# Side-chain swaps in a minibinder against putative pterin-4-alpha-carbinolamine dehydratase

The starting design was a 94-residue minibinder that laid strands 4 to 7 across the helices and N-terminal loop of its target, a putative pterin-4-alpha-carbinolamine dehydratase.

Target: MSRLLTHEEIDRQLNDLPGWAVDGTQIVATFEAPDFPAAIRLVDEVALDAESMNHHPDIDIRWRSVRFVLSTHDQGGLTQLDVELAHQINQAADRIGAQPRG

Starting binder: DVNRLDVELRVLERTDDFLEVRLRVLDEDGNVVATFTVRVEVPEDEEDRDLFEIELSEDYRVNVFIDVDEDGRLLYFFYLFKRGKFIKVIRQVN

The two are predicted to dock like this:
Amino acid sequence: MSRLLTHEEIDRQLNDLPGWAVDGTQIVATFEAPDFPAAIRLVDEVALDAESMNHHPDIDIRWRSVRFVLSTHDQGGLTQLDVELAHQINQAADRIGAQPRG
Amino acid sequence: DVNRLDVELRVLERTDDFLEVRLRVLDEDGNVVATFTVRVEVPEDEEDRDLFEIELSEDYRVNVFIDVDEDGRLLYFFYLFKRGKFIKVIRQVN
């Protein structure tokens, strides 16, 4: 059972998570895939990671742009599961060739 | 390319006060390209359990986060990086 992370703990770990930023009680990243099929593959790979962890992001797909939002709703904030999944998402994006925006 | 690297963790010694592990970095052919022994001391107070950033060598760093699982056991997250790029996270229950 993961505990709530402090703002300092999140900020420190975001140093290793390019493309991710704090937005209130969430962390958010957007990736631009090479094309729409690659965007769908990114979502499919992330879905496998999320299901394995039983921890799921909100996902918005707009053409080849994919936005992920992470939080731990039942805790009302961010936990180490959010950080772990963010790393999984970045790694999947790298394999697919999707670049972080922003 | 870190996407082609893997990491293995083996527990060498575990107590309520620390966890000692061996980390091996493997290339895509399964060859061991780096080996490190890491001892993580567990602070007595939960408020002192922060993210531990440990430089293993010029090229490798491990970040260790200590949490508690659903059974109240210590749960360690080992995040391995090569030159700032993430390789793998390994969860280890004490």

In the middle, binder F65, F77 and Y79 gathered around target Q80, while binder F81 and F86 rested on target H87. Salt bridges tied binder D50 and E53 to target R12, binder R61 to target D16, and binder R91 to target E84. Every structure and binding effect here was computed, not measured.

## Trial 1: N3D + R49Y + N63D + V89L

Should N3D + R49Y + N63D + V89L be made, the prediction ran, recognition of the target would deteriorate sharply. Binder N3 and N63 had hydrogen-bonded to target D94 and D16, respectively, and both swaps set one acid beside another. Repulsion was the likely problem, since binder Y49 and L89 kept their predecessors' contacts. The starting design remained the current lead.

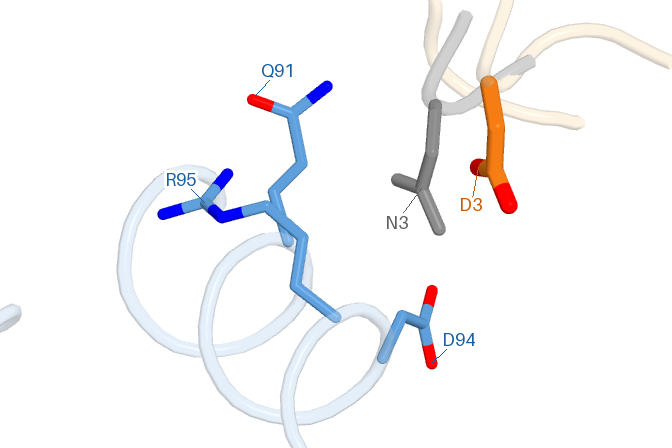
Binder N3D near target Q91, D94 and R95, with the old side chain gray, the new one orange and target residues blue. The close-ups each come from a single predicted structure, whose polar contacts are dashed; the discussion ignores those that don't recur across predictions.

## Trial 2: L51E + Y79Q

The L51E + Y79Q variant was predicted to bind worse than the current lead and was dropped. Binder E51 gained a salt bridge to target R12, but binder D50 lost its own. On strand 6, binder Y79 had spanned target Q80, V83, E84 and H87, whereas glutamine reached only E84. That narrower coverage may have contributed.

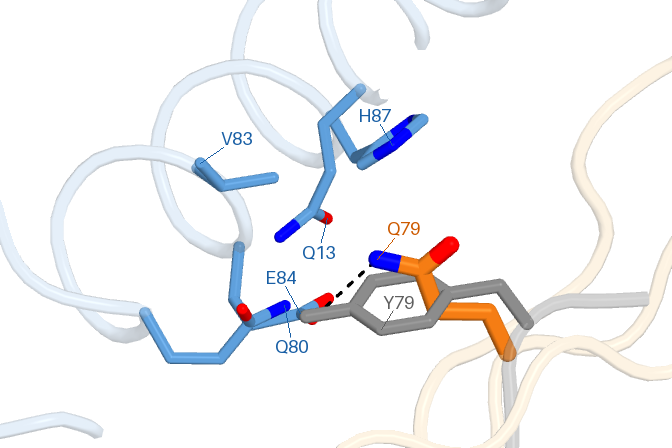
Binder Y79Q among target Q80, V83, E84 and H87.

## Trial 3: D50Y + V89Q

Versus the current lead, D50Y + V89Q bound worse in the prediction. The loop tyrosine lay against target E9 and R12, removing an acid from an acidic neighborhood but giving up the R12 salt bridge. Binder Q89 still touched target E84. The contacts did not single out a cause, and neither swap was kept.

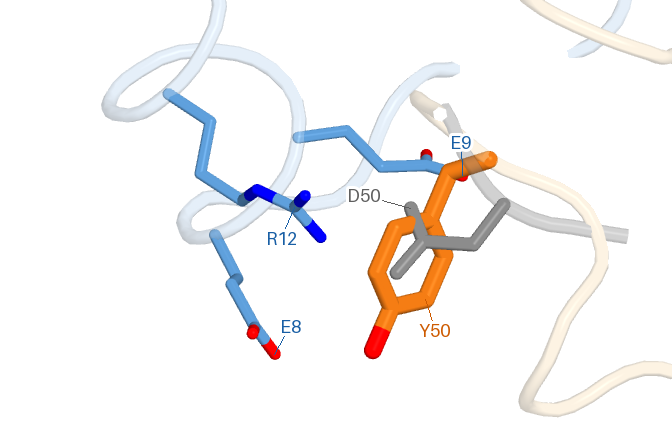
Binder D50Y beside target E8, E9 and R12.

## Trial 4: N3R + D50G + F77W + Y79L

The binder was altered by N3R + D50G + F77W + Y79L, and its predicted grip tightened. Binder R3 formed a salt bridge with target D94, and glycine removed the negative charge near target E8 and E9. Binder W77 extended its predecessor's packing from target Q80 to L81 and hydrogen-bonded to target E84, while binder L79 only grazed the surface tyrosine had covered. Better charge matching and the larger ring plausibly helped, though no swap was isolated. All four entered the current lead.

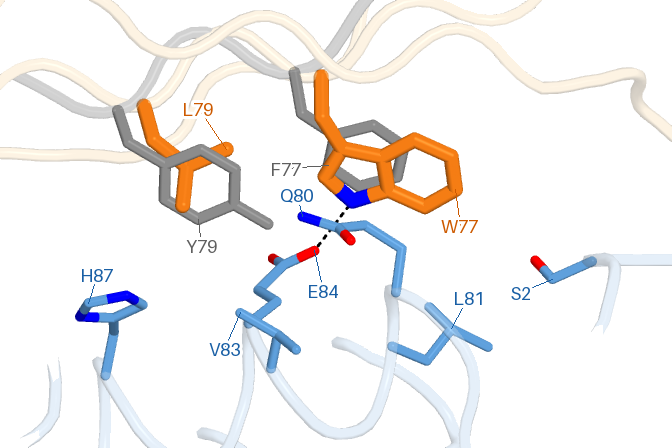
Binder Y79L and F77W facing target Q80, L81, V83, E84 and H87.

## Trial 5: F65Y + D67T

With F65Y + D67T, recognition of the target was expected to deteriorate. Tyrosine kept the ring's contacts with target R3, L5 and Q80. Further along strand 5, threonine lost aspartate's hold on target S2 and the backbone of target R3. Either that loss or the cost of burying a hydroxyl could explain the result. Both swaps were discarded.

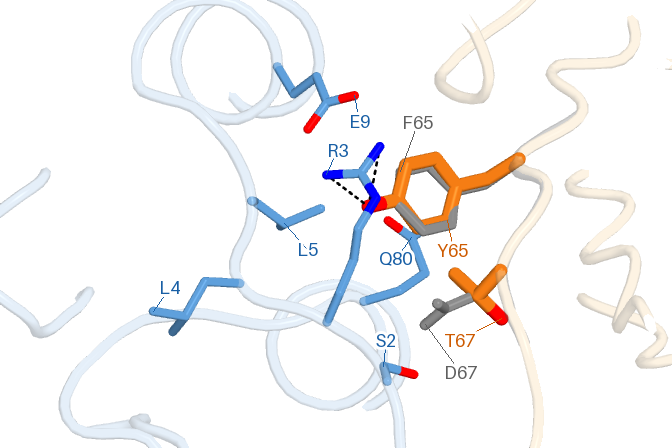
Binder F65Y and D67T near target S2, R3, L5 and Q80.

## Trial 6: V68S + F81H + I87S + R91M

The V68S + F81H + I87S + R91M variant was modelled as binding far worse, so the current lead stood. Methionine could not preserve the salt bridge to target E84, and binder W77 lost its hydrogen bond there too. Binder H81 no longer reached target H87. These losses seemed likelier causes than the serines, which preserved the earlier contacts.

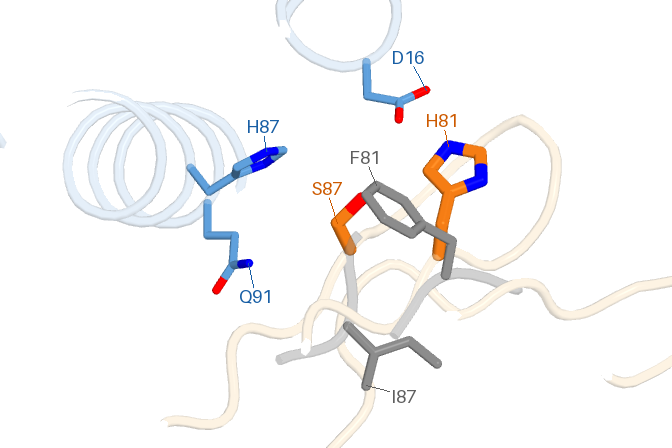
Binder F81H and I87S with target D16, H87 and Q91.

## Trial 7: R3H + W77Y + I87T + R91V

Versus the current lead, R3H + W77Y + I87T + R91V was predicted to bind far worse and was rejected. Replacing the arginines removed the salt bridges to target D94 and E84, and binder Y77 held only target Q80. Binder T87 kept the backbone hydrogen bond to target Q91, which needs no particular side chain. Leaving the target's acids unpartnered was probably costly.

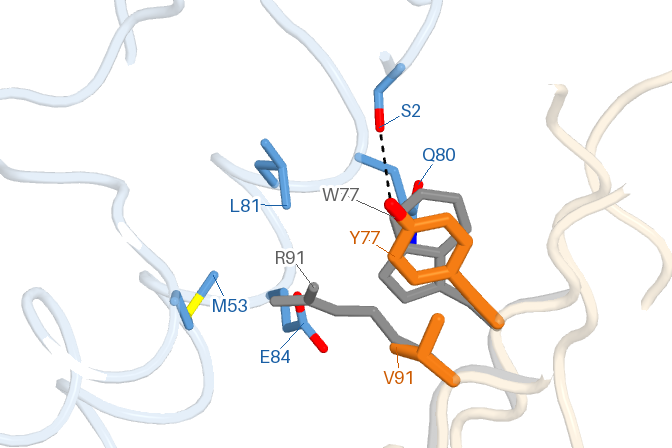
Binder W77Y and R91V around target Q80, L81 and E84.

## Trial 8: L79T + F81Q

The binder received L79T + F81Q, and its computed grip loosened greatly. Binder T79 hydrogen-bonded to target E84, but binder W77 and R91 lost their polar links to that acid. Binder Q81, like histidine before it, missed target H87. The new hydrogen bond apparently could not pay for these losses, and the pair was dropped.

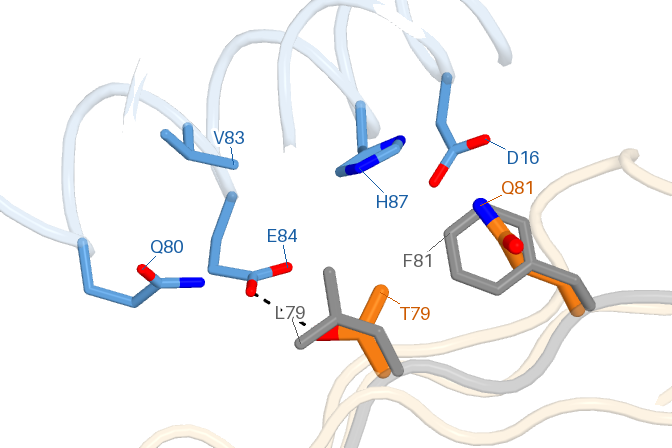
Binder L79T and F81Q near target D16, E84 and H87.

## Trial 9: E53I + D67Q

Should E53I + D67Q be made, the modelling indicated, recognition would improve. On strand 4, isoleucine traded a salt bridge with target R12 for packing against it; arginine offers a long carbon chain as well as a charge. The longer, neutral binder Q67 hydrogen-bonded to the backbone of target M1 and R3 and lay along target S2 and R3. Either swap could have driven the gain, and both joined the current lead.

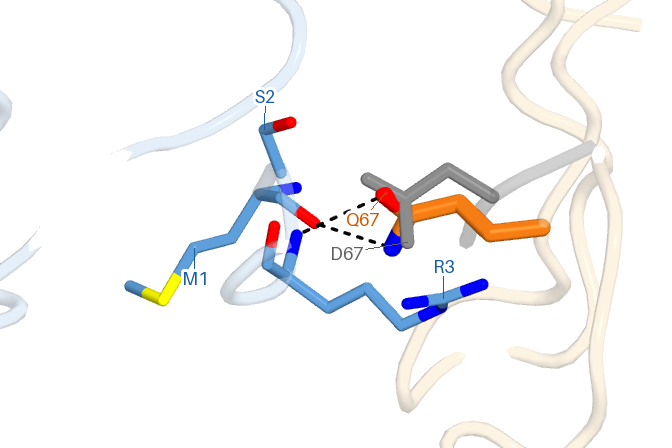
Binder D67Q alongside target M1, S2 and R3.

## Trial 10: F65Y + Q67S

The F65Y + Q67S variant was computed to bind worse and was set aside. Tyrosine again preserved the ring's contacts, while serine had no lasting hold on the target's N-terminal loop. Serine may have been too short, but F65Y accompanied both it and the earlier threonine, so their effects could not be separated.

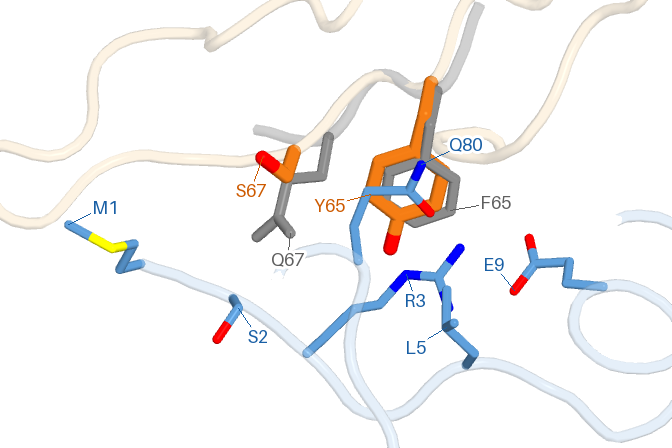
Binder F65Y and Q67S near target M1, S2, R3, L5 and Q80.

## Trial 11: R49Y + G50F

Versus the current lead, R49Y + G50F had far worse predicted binding and was not kept. The variant could not be placed reliably on the target, leaving no new contacts to interpret. Binder G50 had only brushed target R3 and E9, and a bulky ring may have crowded the loop or restricted its shape.

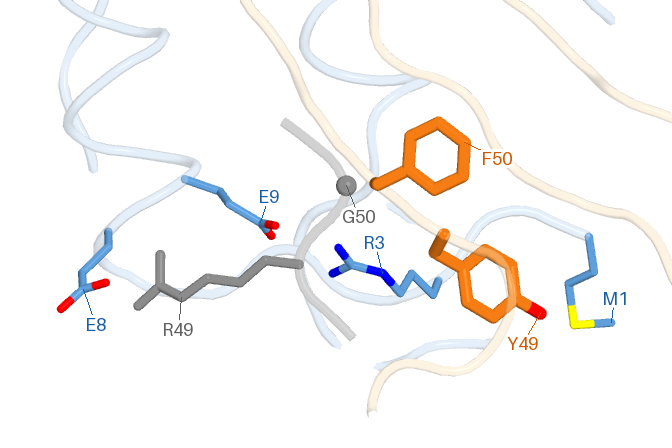
Binder R49Y and G50F, laid onto the earlier design's pose, near target R3, E8 and E9.

## Trial 12: L75V + F86E

The binder was changed by L75V + F86E, and its modelled grip became much looser. On strand 7, binder E86 still lay against target H87 and Q91 and even added hydrogen bonds. However, binder V75 lost a faint touch on the target's N-terminus, and binder F65 and Q67 lost contacts there too. Stripping water from a glutamate may also have cost more than its bonds returned. The current lead stayed.

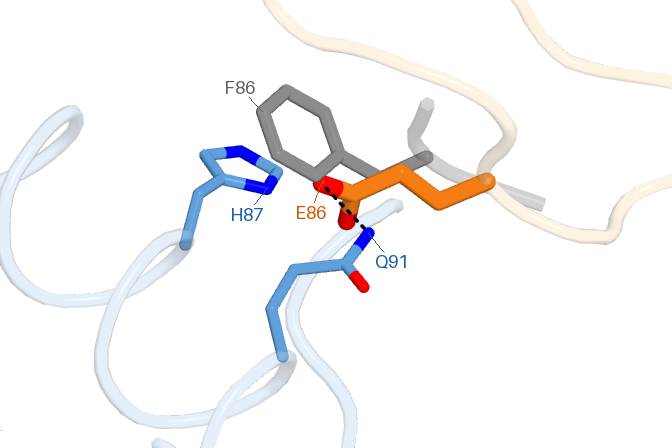
Binder F86E against target H87 and Q91.

## Trial 13: G50F + L51I + Q67D + V89I

With G50F + L51I + Q67D + V89I, recognition was predicted to deteriorate severely. The replaced residues had touched the target's N-terminal loop and its E9, R12, Q13 and E84, but no dependable binding arrangement emerged for the variant. Sharing G50F with trial 11 made that swap a suspect, without proving it responsible. Nothing was carried forward.

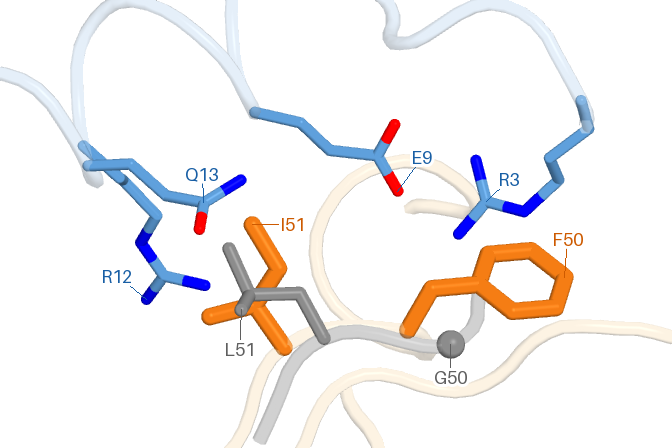
Binder L51I and G50F near target R3, E9, R12 and Q13.

## Trial 14: L51E + F65I + L79R + F81M

The L51E + F65I + L79R + F81M variant was expected to bind far worse and was discarded. Its placement was too uncertain to assign contacts. It removed two central rings and put charges where leucines had met target Q13 and H87, so lost hydrophobic packing was a reasonable guess.

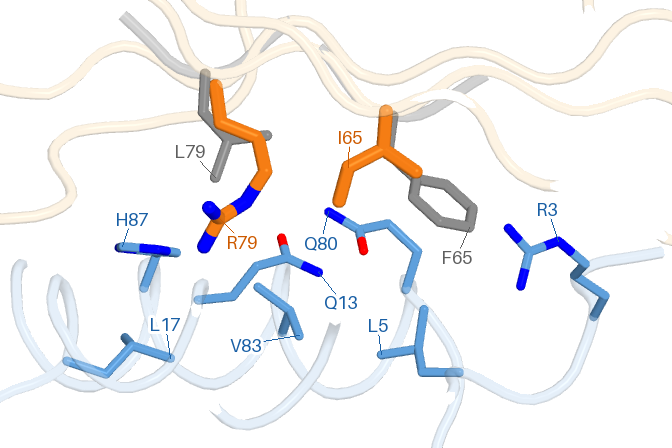
Binder F65I and L79R, laid onto the earlier design's pose, among target L5, Q13, Q80, V83 and H87.

## Trial 15: R49Y + I66L

Versus the current lead, R49Y + I66L was predicted to bind better, and both swaps were kept. Binder R49 had lacked a stable partner, whereas Y49 made a backbone hydrogen bond to target R3. Binder position 66 made no steady contact before or after, but its neighbor F65 now reached target E9. Some nearby contacts disappeared, so the loop and strand may have settled differently. R49Y had also appeared in two losing combinations, a reminder that a group's result cannot be assigned to each member.

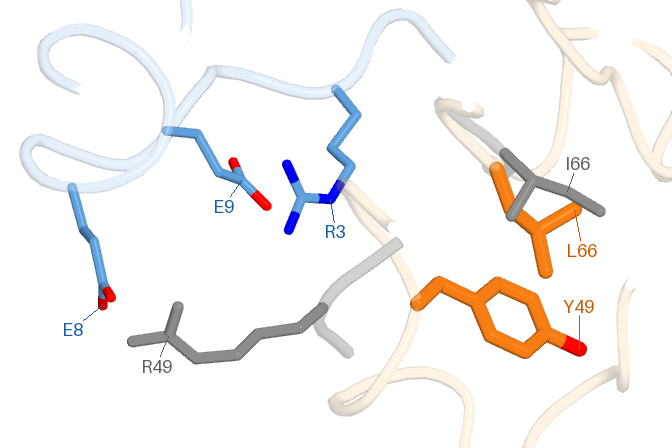
Binder R49Y and I66L with target R3, E8 and E9.

## Trial 16: F65V + V89S

The binder was altered by F65V + V89S, and its predicted grip loosened. Binder F65 had spanned target R3, L5, E9 and Q80, while the smaller valine reached only Q80. Binder S89 hydrogen-bonded to target E84, but binder R91 lost its salt bridge there, echoing trial 8. Either loss could have mattered, and neither swap was retained.

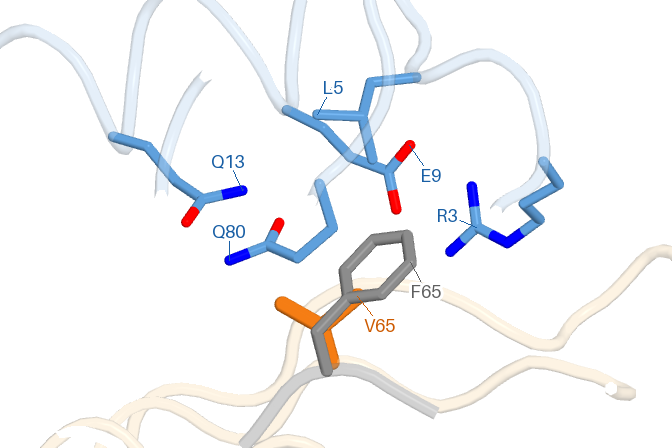
Binder F65V among target R3, L5, E9 and Q80.

## What this target wants from a binder

The best design came from trial 15 and was predicted to bind far better than the start. It carried N3R + R49Y + D50G + E53I + I66L + D67Q + F77W + Y79L.

Final binder: DVRRLDVELRVLERTDDFLEVRLRVLDEDGNVVATFTVRVEVPEDEEDYGLFIIELSEDYRVNVFLQVDEDGRLLYWFLLFKRGKFIKVIRQVN

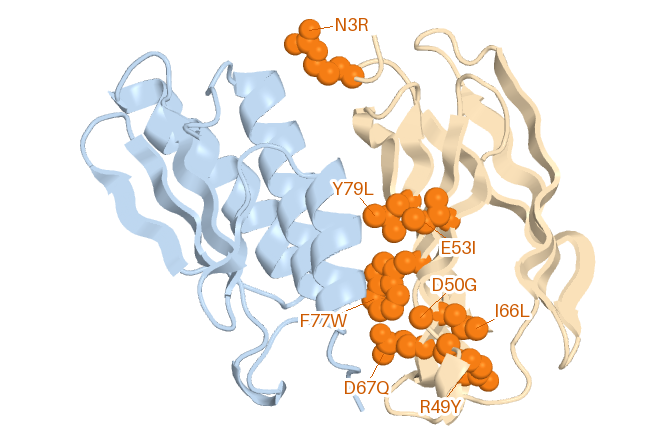
The final complex, with the target pale blue, the binder pale orange and side chains that differ from the start as orange spheres.

The predictions favored a binder with an aromatic center: F65 between target L5 and Q80, W77 over target Q80 and L81, and F81 and F86 on target H87. Around it, they favored complementary partners for the target's acids, with binder R3 at target D94, binder R61 and N63 at target D16, and binder R91 at target E84. The preferred binder also had aliphatic L51 and I53 against target R12, glycine at 50, and Y49 and Q67 along the target's N-terminal loop.

The predictions disfavored combinations that set acids against acids, put a large ring at binder position 50, replaced the central rings with smaller or more polar side chains, or added a hydrogen bond to target E84 while losing its salt bridge. Because swaps always came in groups, each of these preferences remains an inference.